Engineer: The target is a DUF3127 domain-containing protein from Bacteroidota: MEIEGSVKLIFETQTFNSGFQKREFVITTKEQYPQDIKFELVKDRIDLVDAYNPGDDLKVHFNIRGNEYNGKYFVNLQAWRIEAIAPQAAEPVDFGSAGLPEEPPMADDGAEDDLPF

The starting design is an antibody Fv, numbered sequentially along each chain: VH: DVQLQESGPSLVKPSQTLSLTCSVTGDSITDDDWSWIRKFPGNRLEYMGYVDIEGSLNYNPSLKSRISITRDTSKNQYYLDLNSVTTEDTATYYCANLQLFYWGQGTLVTVSA VL: DIVLTQSPATLSVTPGNSVSLSCRASQSILAALHWYQQKSHESPRLLIKFAKKLASGIPSRFSGSGSGTDFTLSINSVETEDFGMYFCQQGIFSPYTFGGGTKLEIK

A model of the two together, with the target as the first chain:
Amino acid sequence: MEIEGSVKLIFETQTFNSGFQKREFVITTKEQYPQDIKFELVKDRIDLVDAYNPGDDLKVHFNIRGNEYNGKYFVNLQAWRIEAIAPQAAEPVDFGSAGLPEEPPMADDGAEDDLPF
Amino acid sequence: DVQLQESGPSLVKPSQTLSLTCSVTGDSITDDDWSWIRKFPGNRLEYMGYVDIEGSLNYNPSLKSRISITRDTSKNQYYLDLNSVTTEDTATYYCANLQLFYWGQGTLVTVSA
Amino acid sequence: DIVLTQSPATLSVTPGNSVSLSCRASQSILAALHWYQQKSHESPRLLIKFAKKLASGIPSRFSGSGSGTDFTLSINSVETEDFGMYFCQQGIFSPYTFGGGTKLEIK
Repeated sequence: MEIEGSVKLIFETQTFNSGFQKREFVITTKEQYPQDIKFELVKDRIDLVDAYNPGDDLKVHFNIRGNEYNGKYFVNLQAWRIEAIAPQAAEPVDFGSAGLPEEPPMADDGAEDDLPF
Repeated sequence: DVQLQESGPSLVKPSQTLSLTCSVTGDSITDDDWSWIRKFPGNRLEYMGYVDIEGSLNYNPSLKSRISITRDTSKNQYYLDLNSVTTEDTATYYCANLQLFYWGQGTLVTVSA
Repeated sequence: DIVLTQSPATLSVTPGNSVSLSCRASQSILAALHWYQQKSHESPRLLIKFAKKLASGIPSRFSGSGSGTDFTLSINSVETEDFGMYFCQQGIFSPYTFGGGTKLEIK
């Protein structure tokens, strides 16, 4: 799956006790009602976002990762490729109150129990 | 550790298809993007194309009518086919992952009558 | 296609001196510029990724700088094992492209 947007935030790399590394970043989509979407990069891919700064346009290729923990269901968007969009004037996304998605606050809570080795 | 190894013929005749295999160990080919790169005499490097984790293809437009990249997930291998070769396709061919910076050792392919 | 122009084509240096190698992109590639060393009959060896990040196992005498269109690889106090070819590569716009290379040779 893929989606285009502009970089809003790039977080610092998190290192877990197992040595597992994760890095998160947020894009703002260019649709009629822009959305802020968080992606994660794991392991050897944590550097892919280093080519970019906030405000840069990009295309993110990702997988949807879902899991369950104690009857709660979590979704993470795991990026596996990031591409720059050619520097043309992108059509401005219409301003509008995109309904903020109901973002589960525990998006990563079960992932550590369910991490593949 | 991820390792890439090229294999295939070292000599190909003009107008034939150049066919190479990359064997990948230490990673599943469905978990990464895999590329072919070639280096011509005179040290010019050329990106040829990649296959991504979803099996989608990206080819250098300069090769689009002649190149085919495929993979066999059961053998953990991916392949290059370059049709209708000429002597100008003589190069060292590398399999690589350009996102994670893995490179094979390279294999010289000479196209000669 | 994005053209990467490396200069100089050949750089002669006495070991112990410092050098800088240039790579210029025909349009902005942000920070997606990678530097490789390649010696005869070997695969490219990654030195610097994303303009300025030192690759694992690379000596700290190597460093990179730049963004956008102008990039520099610096080698502080060149050692004899540093002689060879150096390539820049952009990894952000398909088709990915390589510079023409700089040959670093003993003076």

How does it sit?

Analyst: Every structure and binding effect here is a computational prediction, not a measurement. The heavy chain gathers around the target's strand residues Trp80 and Arg81 and also reaches Asp44 and Arg45. The light chain covers the helical stretch from Asp47 to Ala51, along with Tyr52, Asp56, Ala84, Ala86 and Pro87. This design is the first incumbent.

Engineer: Do heavy Tyr50 to Lys, light Leu30 to Ile and light Phe93 to Ile improve or spoil binding?

Analyst: They are predicted to spoil it badly, leaving no reliable placement. Heavy Tyr50 lies against target Arg81 and hydrogen-bonds to Glu83, so lysine might repel that arginine. The light swaps also alter contacts with target Tyr52 and Ala84, so blame is uncertain.

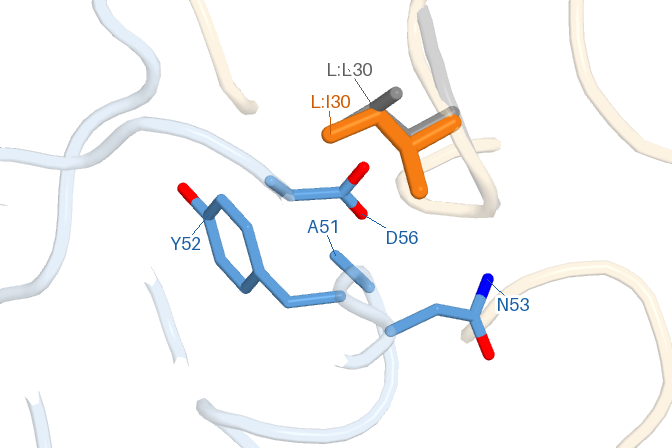
Light Leu30 to Ile, overlaid on the earlier pose near target Tyr52 and Asp56, with the old side chain gray, the new orange and the target blue. The close-ups each come from a single predicted structure, whose polar contacts are dashed; some don't hold up in repeat predictions, and the text doesn't count them.

Engineer: Suppose someone swaps heavy Asp33 to Gln, heavy Gln99 to Asn and light Lys49 to Asn. An upgrade?

Analyst: No, a large predicted downgrade, with the pose uncertain. Heavy Asp33 and light Lys49 form salt bridges with target Arg81 and Asp47, which neutral amides cannot preserve. The shorter heavy Asn99 may also miss the target's Trp80 backbone.

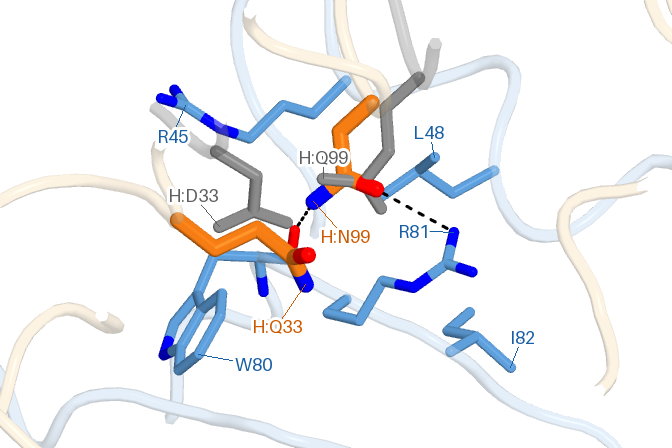
Heavy Gln99 to Asn and Asp33 to Gln, near target Trp80 and Arg81.

Engineer: Do heavy Tyr50 to Glu, heavy Leu100 to Ala and light Lys49 to Tyr make it stickier?

Analyst: No, less sticky in the prediction, and its position is unclear. Glutamate could repel target Glu83, alanine offers Asp44 less surface, and tyrosine has no charge for Asp47. Any of these might matter.

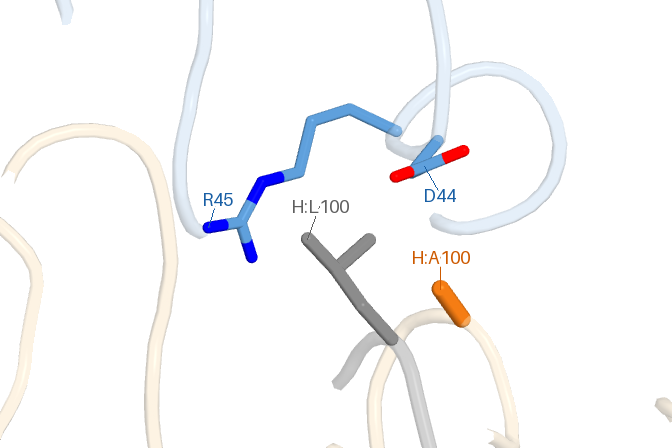
Heavy Leu100 to Ala, near target Asp44 and Arg45.

Engineer: Do heavy Asp33 to Trp, Ile53 to Phe and Gln99 to Asn help or hurt?

Analyst: They are expected to hurt greatly, and no dependable pose emerges. All three original residues meet target Trp80. Two bulky rings may crowd it, and the charge that pairs with Arg81 is gone.

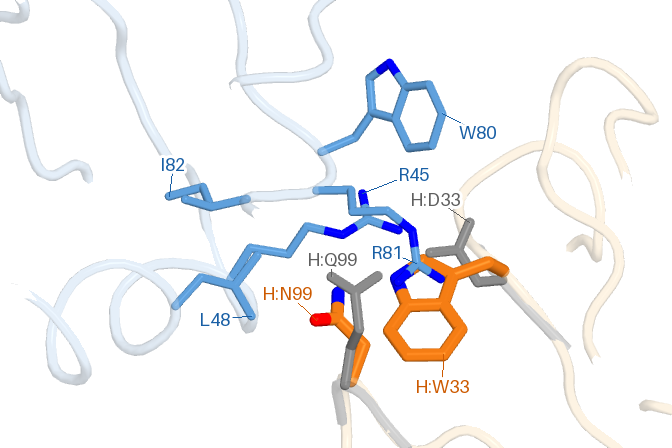
Heavy Gln99 to Asn and Asp33 to Trp, overlaid on the earlier pose near target Trp80 and Arg81.

Engineer: Would heavy Asp33 to Asn with light Phe50 to Val be an upgrade?

Analyst: No, a steep computed downgrade, without a trustworthy placement. Asparagine keeps aspartate's size but loses its charge. Meanwhile, valine probably cannot span target Asp47, Leu48, Asp50 and Ala51 as the ring does.

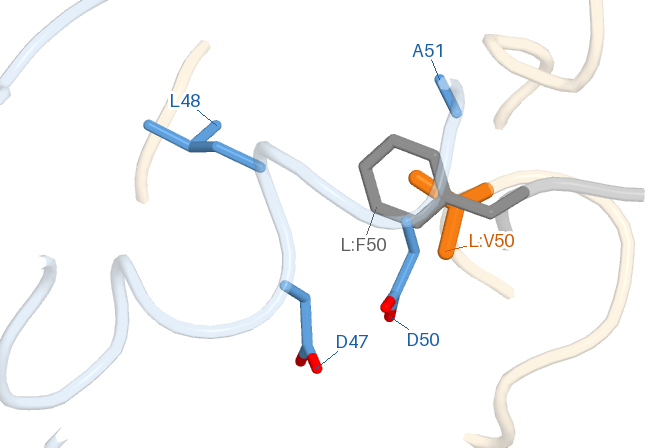
Light Phe50 to Val, near target Asp47, Leu48, Asp50 and Ala51.

Engineer: Is it stickier with heavy Leu100 to Tyr and light Phe93 to Tyr?

Analyst: No, it is predicted to be far less sticky, and the pose is unresolved. Heavy Leu100 rests on target Asp44, and light Phe93 on Ala84, Ala86 and Pro87. Either tyrosine might fit poorly, but the contacts don't say which.

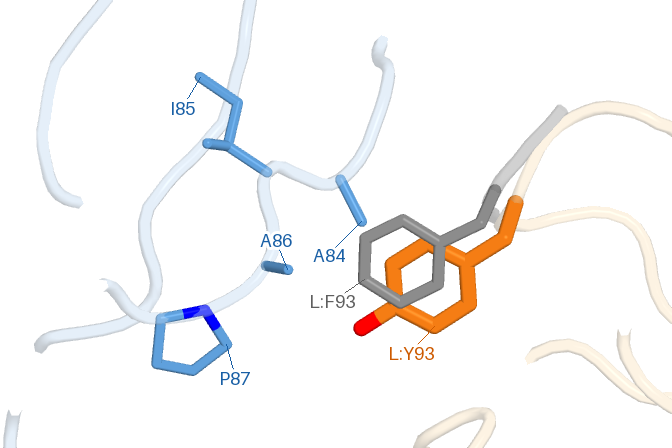
Light Phe93 to Tyr, near target Ala84, Ala86 and Pro87.

Engineer: Does heavy Asp52 to Val tend to improve or spoil binding?

Analyst: It spoils predicted binding severely, and the placement becomes doubtful. The aspartate lies against target Trp80, where a hydrophobic replacement might seem natural. Perhaps its polar group helps shape the binder's loop, since that contact alone doesn't explain the loss.

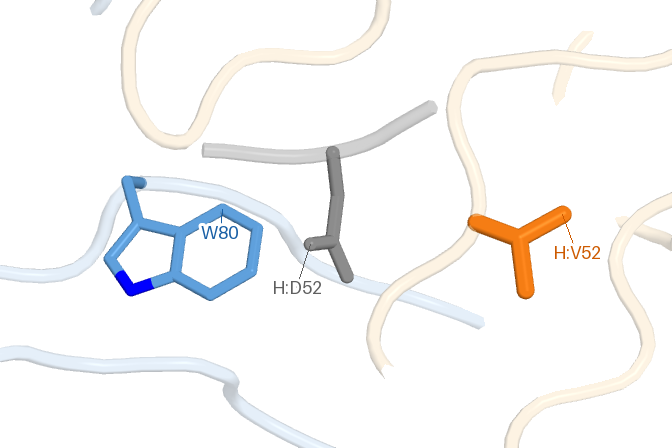
Heavy Asp52 to Val, overlaid on the earlier pose beside target Trp80.

Engineer: Suppose light Ile92 to Val goes in. Is that an upgrade?

Analyst: Yes, a predicted upgrade, and it becomes the incumbent. Valine, one carbon smaller, keeps target Ala84 but lets go of Tyr52, while heavy Gln99 loses touch with Arg81. Less bulk may suit this spot, though the lost contacts don't explain the gain.

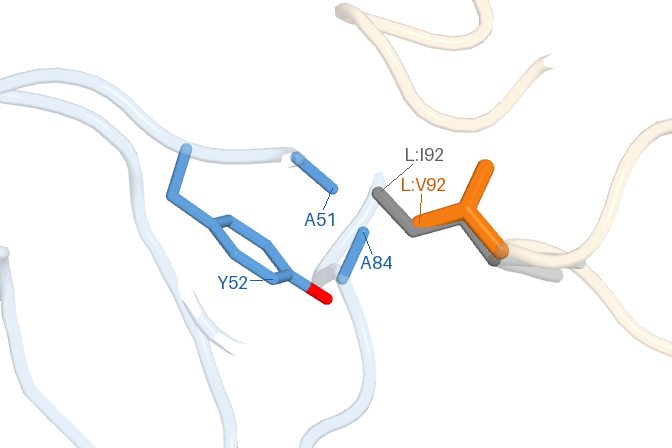
Light Ile92 to Val, near target Tyr52 and Ala84.

Engineer: Does light Tyr96 to Asn make it stickier?

Analyst: No, about equally sticky as modelled, so tyrosine stays. Its hydrogen bond to target Arg81 disappears, and asparagine finds no lasting partner. In possible compensation, heavy Gln99 regains Arg81 and light Val92 forms a backbone hydrogen bond with Ala84.

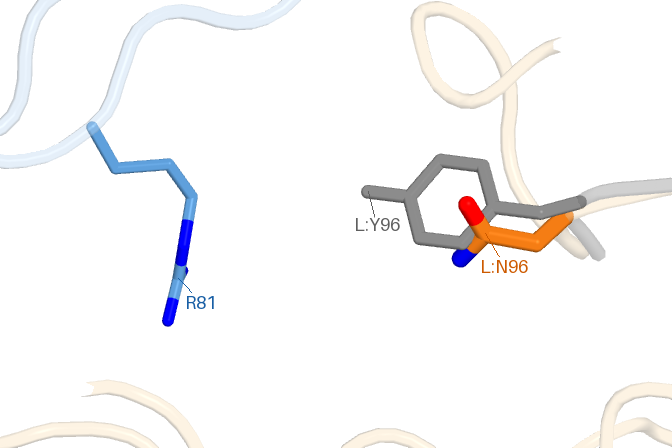
Light Tyr96 to Asn, near target Arg81.

Engineer: Do light Phe93 to Trp and Tyr96 to Thr improve or spoil things?

Analyst: They spoil predicted binding and leave the pose in doubt. Threonine is probably too short to reach target Arg81, and tryptophan may crowd Ala84 and Ala86. Asparagine at light 96 is tolerated, which casts suspicion on tryptophan without isolating it.

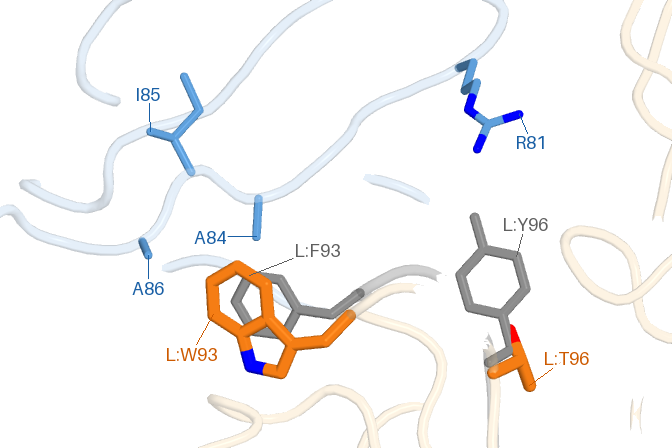
Light Phe93 to Trp and Tyr96 to Thr, near target Arg81, Ala84 and Ala86.

Engineer: Would heavy Gln99 to Glu with light Ala32 to Trp be an upgrade?

Analyst: No, a major predicted downgrade, with no settled placement. Heavy Gln99 touches target Leu48 and hydrogen-bonds to the Trp80 backbone, and glutamate lacks its amide donor. Light Ala32 only grazes target Ala51, but there may be no room for tryptophan.

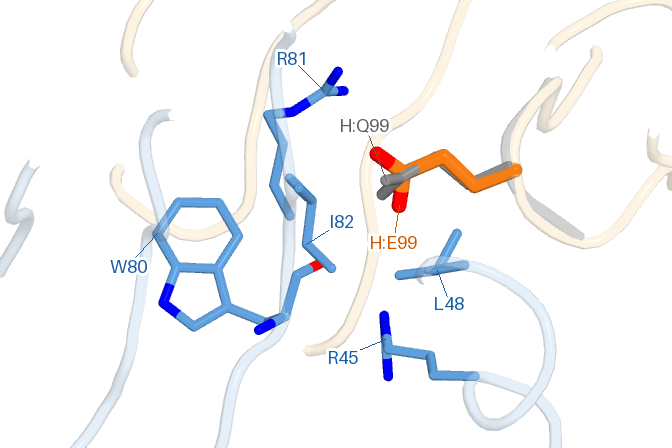
Heavy Gln99 to Glu, overlaid on the earlier pose near target Leu48, Trp80 and Arg81.

Engineer: Is it stickier when heavy Gln99 to Glu comes with light Lys53 to Tyr?

Analyst: No, much less sticky by computation, and the pose is again unreliable. Besides the change in heavy 99, light Lys53 gives up salt bridges to target Asp47 and Asp50. That could outweigh any relief from removing a positive charge near target Arg23.

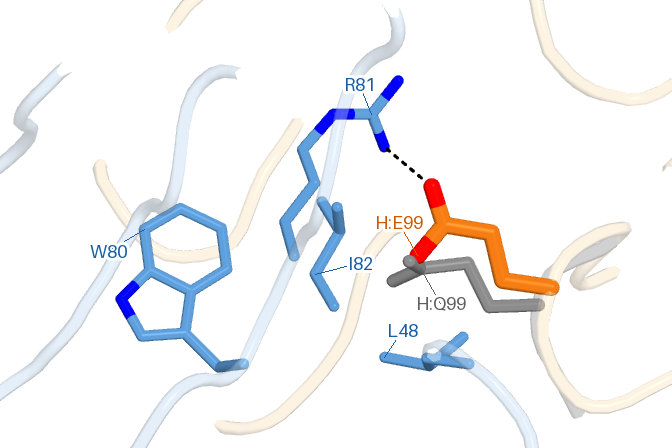
Heavy Gln99 to Glu, near target Leu48, Trp80 and Arg81.

Engineer: Do heavy Asp52 to Ala, heavy Leu100 to Ser and light Phe93 to Tyr help or hurt?

Analyst: They hurt predicted binding sharply, with no convincing placement. The heavy swaps shrink side chains that meet target Trp80, Asp44 and Arg45, while tyrosine adds a hydroxyl near Ala84 and Ala86. Losing heavy Asp52 is a plausible cause, given the valine result.

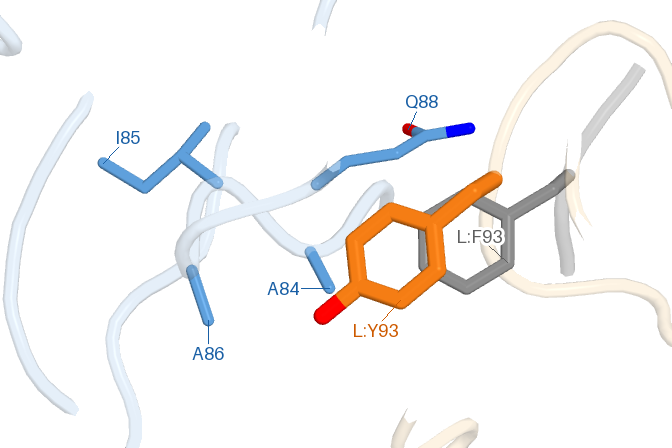
Light Phe93 to Tyr, near target Ala84 and Ala86.

Engineer: Suppose someone swaps light Leu30 to Phe. An upgrade?

Analyst: Yes, a modelled upgrade, and the new incumbent. Leucine by now touches only target Tyr52, whereas phenylalanine also reaches Asp56 and Ala84. Light Val92 regains Tyr52 too. The broad ring seems to fill this patch better.

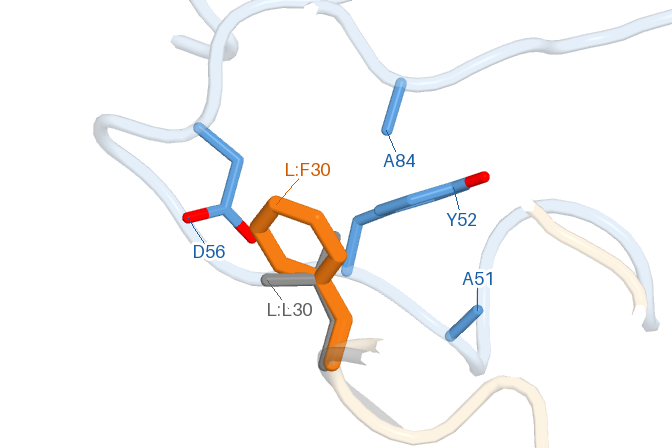
Light Leu30 to Phe, near target Tyr52, Asp56 and Ala84.

Engineer: Does light Phe50 to Leu make it stickier?

Analyst: No, it is expected to be less sticky, so phenylalanine stays. Leucine keeps target Asp47 but loses Leu48, Asp50 and Ala51. Heavy Gln99 also loses Leu48, though light Lys53 settles against Asp50. This helix apparently favors a wide, flat side chain.

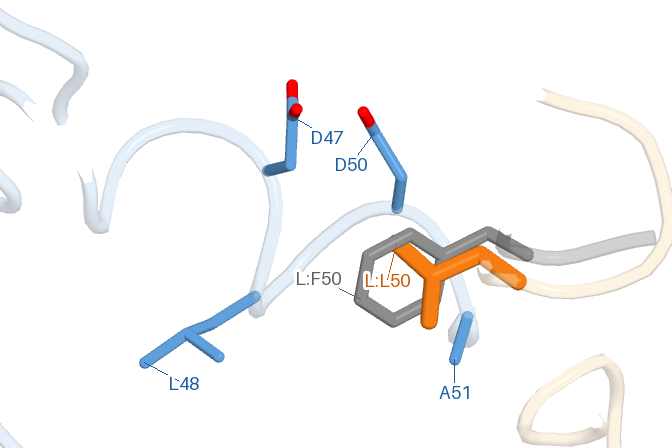
Light Phe50 to Leu, near target Asp47, Leu48, Asp50 and Ala51.

Engineer: Do heavy Asp32 to Asn and light Phe93 to Arg improve or spoil binding?

Analyst: They improve it in the prediction, and both join the incumbent. Heavy 32 trades its salt bridge with target Arg45 for a hydrogen bond, and light 93 keeps Ala86 but loses Ala84.

Elsewhere, heavy Asp33 gains contact with target Trp80, light Tyr96 hydrogen-bonds to Glu83, and light Val92 makes a backbone bond with Ala84. Light Val92 loses Tyr52, and light Lys53 sits less snugly against Asp47. The interface may be reseating, but neither swap can be credited alone.

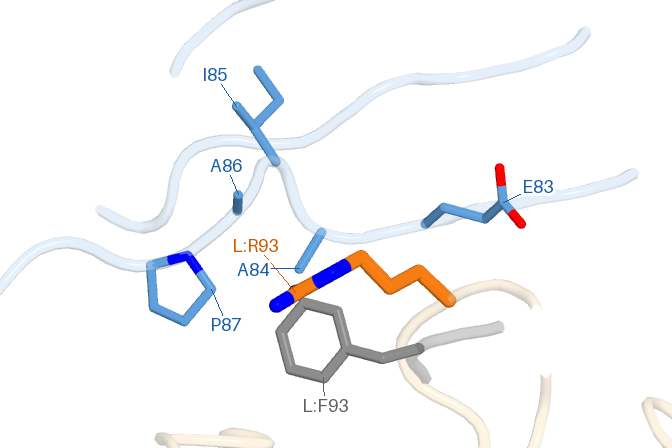
Light Phe93 to Arg, near target Glu83, Ala84 and Ala86.

Engineer: Would light Ile29 to Val, Ala31 to Gly and Val92 to Ser be an upgrade?

Analyst: Yes, a predicted upgrade, and all three are kept. Light 29 has no persistent target contact either way. Light Gly31 and Ser92 give up close packing with target Ala51 and Ala84 but keep their backbone hydrogen bonds to them. Smaller residues may let the backbones meet more comfortably, though the individual effects are unknown.

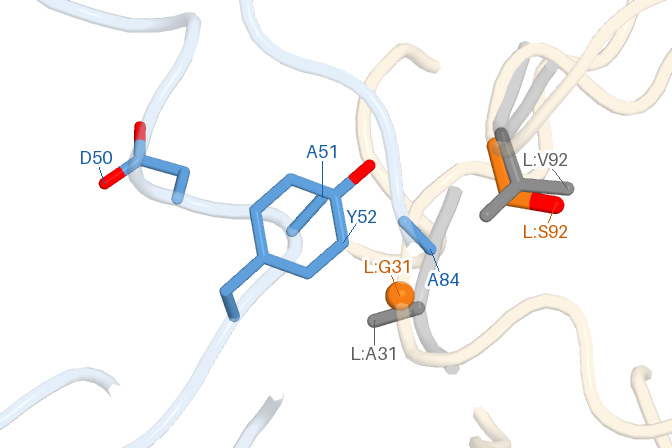
Light Val92 to Ser and Ala31 to Gly, near target Ala51 and Ala84.

Engineer: Which design comes out best overall?

Analyst: That one, with a confidently modelled interface and far better predicted binding than the start. It carries heavy Asn32 and light Val29, Phe30, Gly31, Ser92 and Arg93: VH: DVQLQESGPSLVKPSQTLSLTCSVTGDSITDNDWSWIRKFPGNRLEYMGYVDIEGSLNYNPSLKSRISITRDTSKNQYYLDLNSVTTEDTATYYCANLQLFYWGQGTLVTVSA VL: DIVLTQSPATLSVTPGNSVSLSCRASQSVFGALHWYQQKSHESPRLLIKFAKKLASGIPSRFSGSGSGTDFTLSINSVETEDFGMYFCQQGSRSPYTFGGGTKLEIK

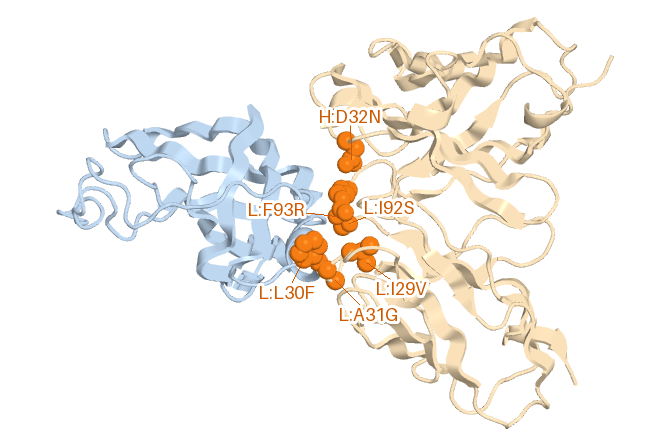
The final complex, with the target pale blue, the binder pale orange and side chains that differ from the start as orange spheres.

Engineer: So what does this target want from a binder?

Analyst: The predictions favor keeping heavy Asp33, Tyr50, Asp52, Ile53 and Gln99 around target Trp80 and Arg81, and heavy Leu100 by Asp44 and Arg45. They favor positive light Lys49 and Lys53 facing the acidic helix. Most of that evidence comes from combined swaps, and only heavy Asp52 is isolated.

Single swaps support aromatic rings at light 50, across the helix, and light 30, against target Tyr52. Small residues at light 31 and 92 suit the backbone bonds to target Ala51 and Ala84. Heavy Asn32 and light Arg93 are favored as a pair, while light 96 tolerates asparagine.

The predictions argue against valine at heavy 52 and a smaller aliphatic residue at light 50. More tentatively, they argue against crowding target Trp80 or removing the charges that pair with Arg81, Asp47 and Asp50.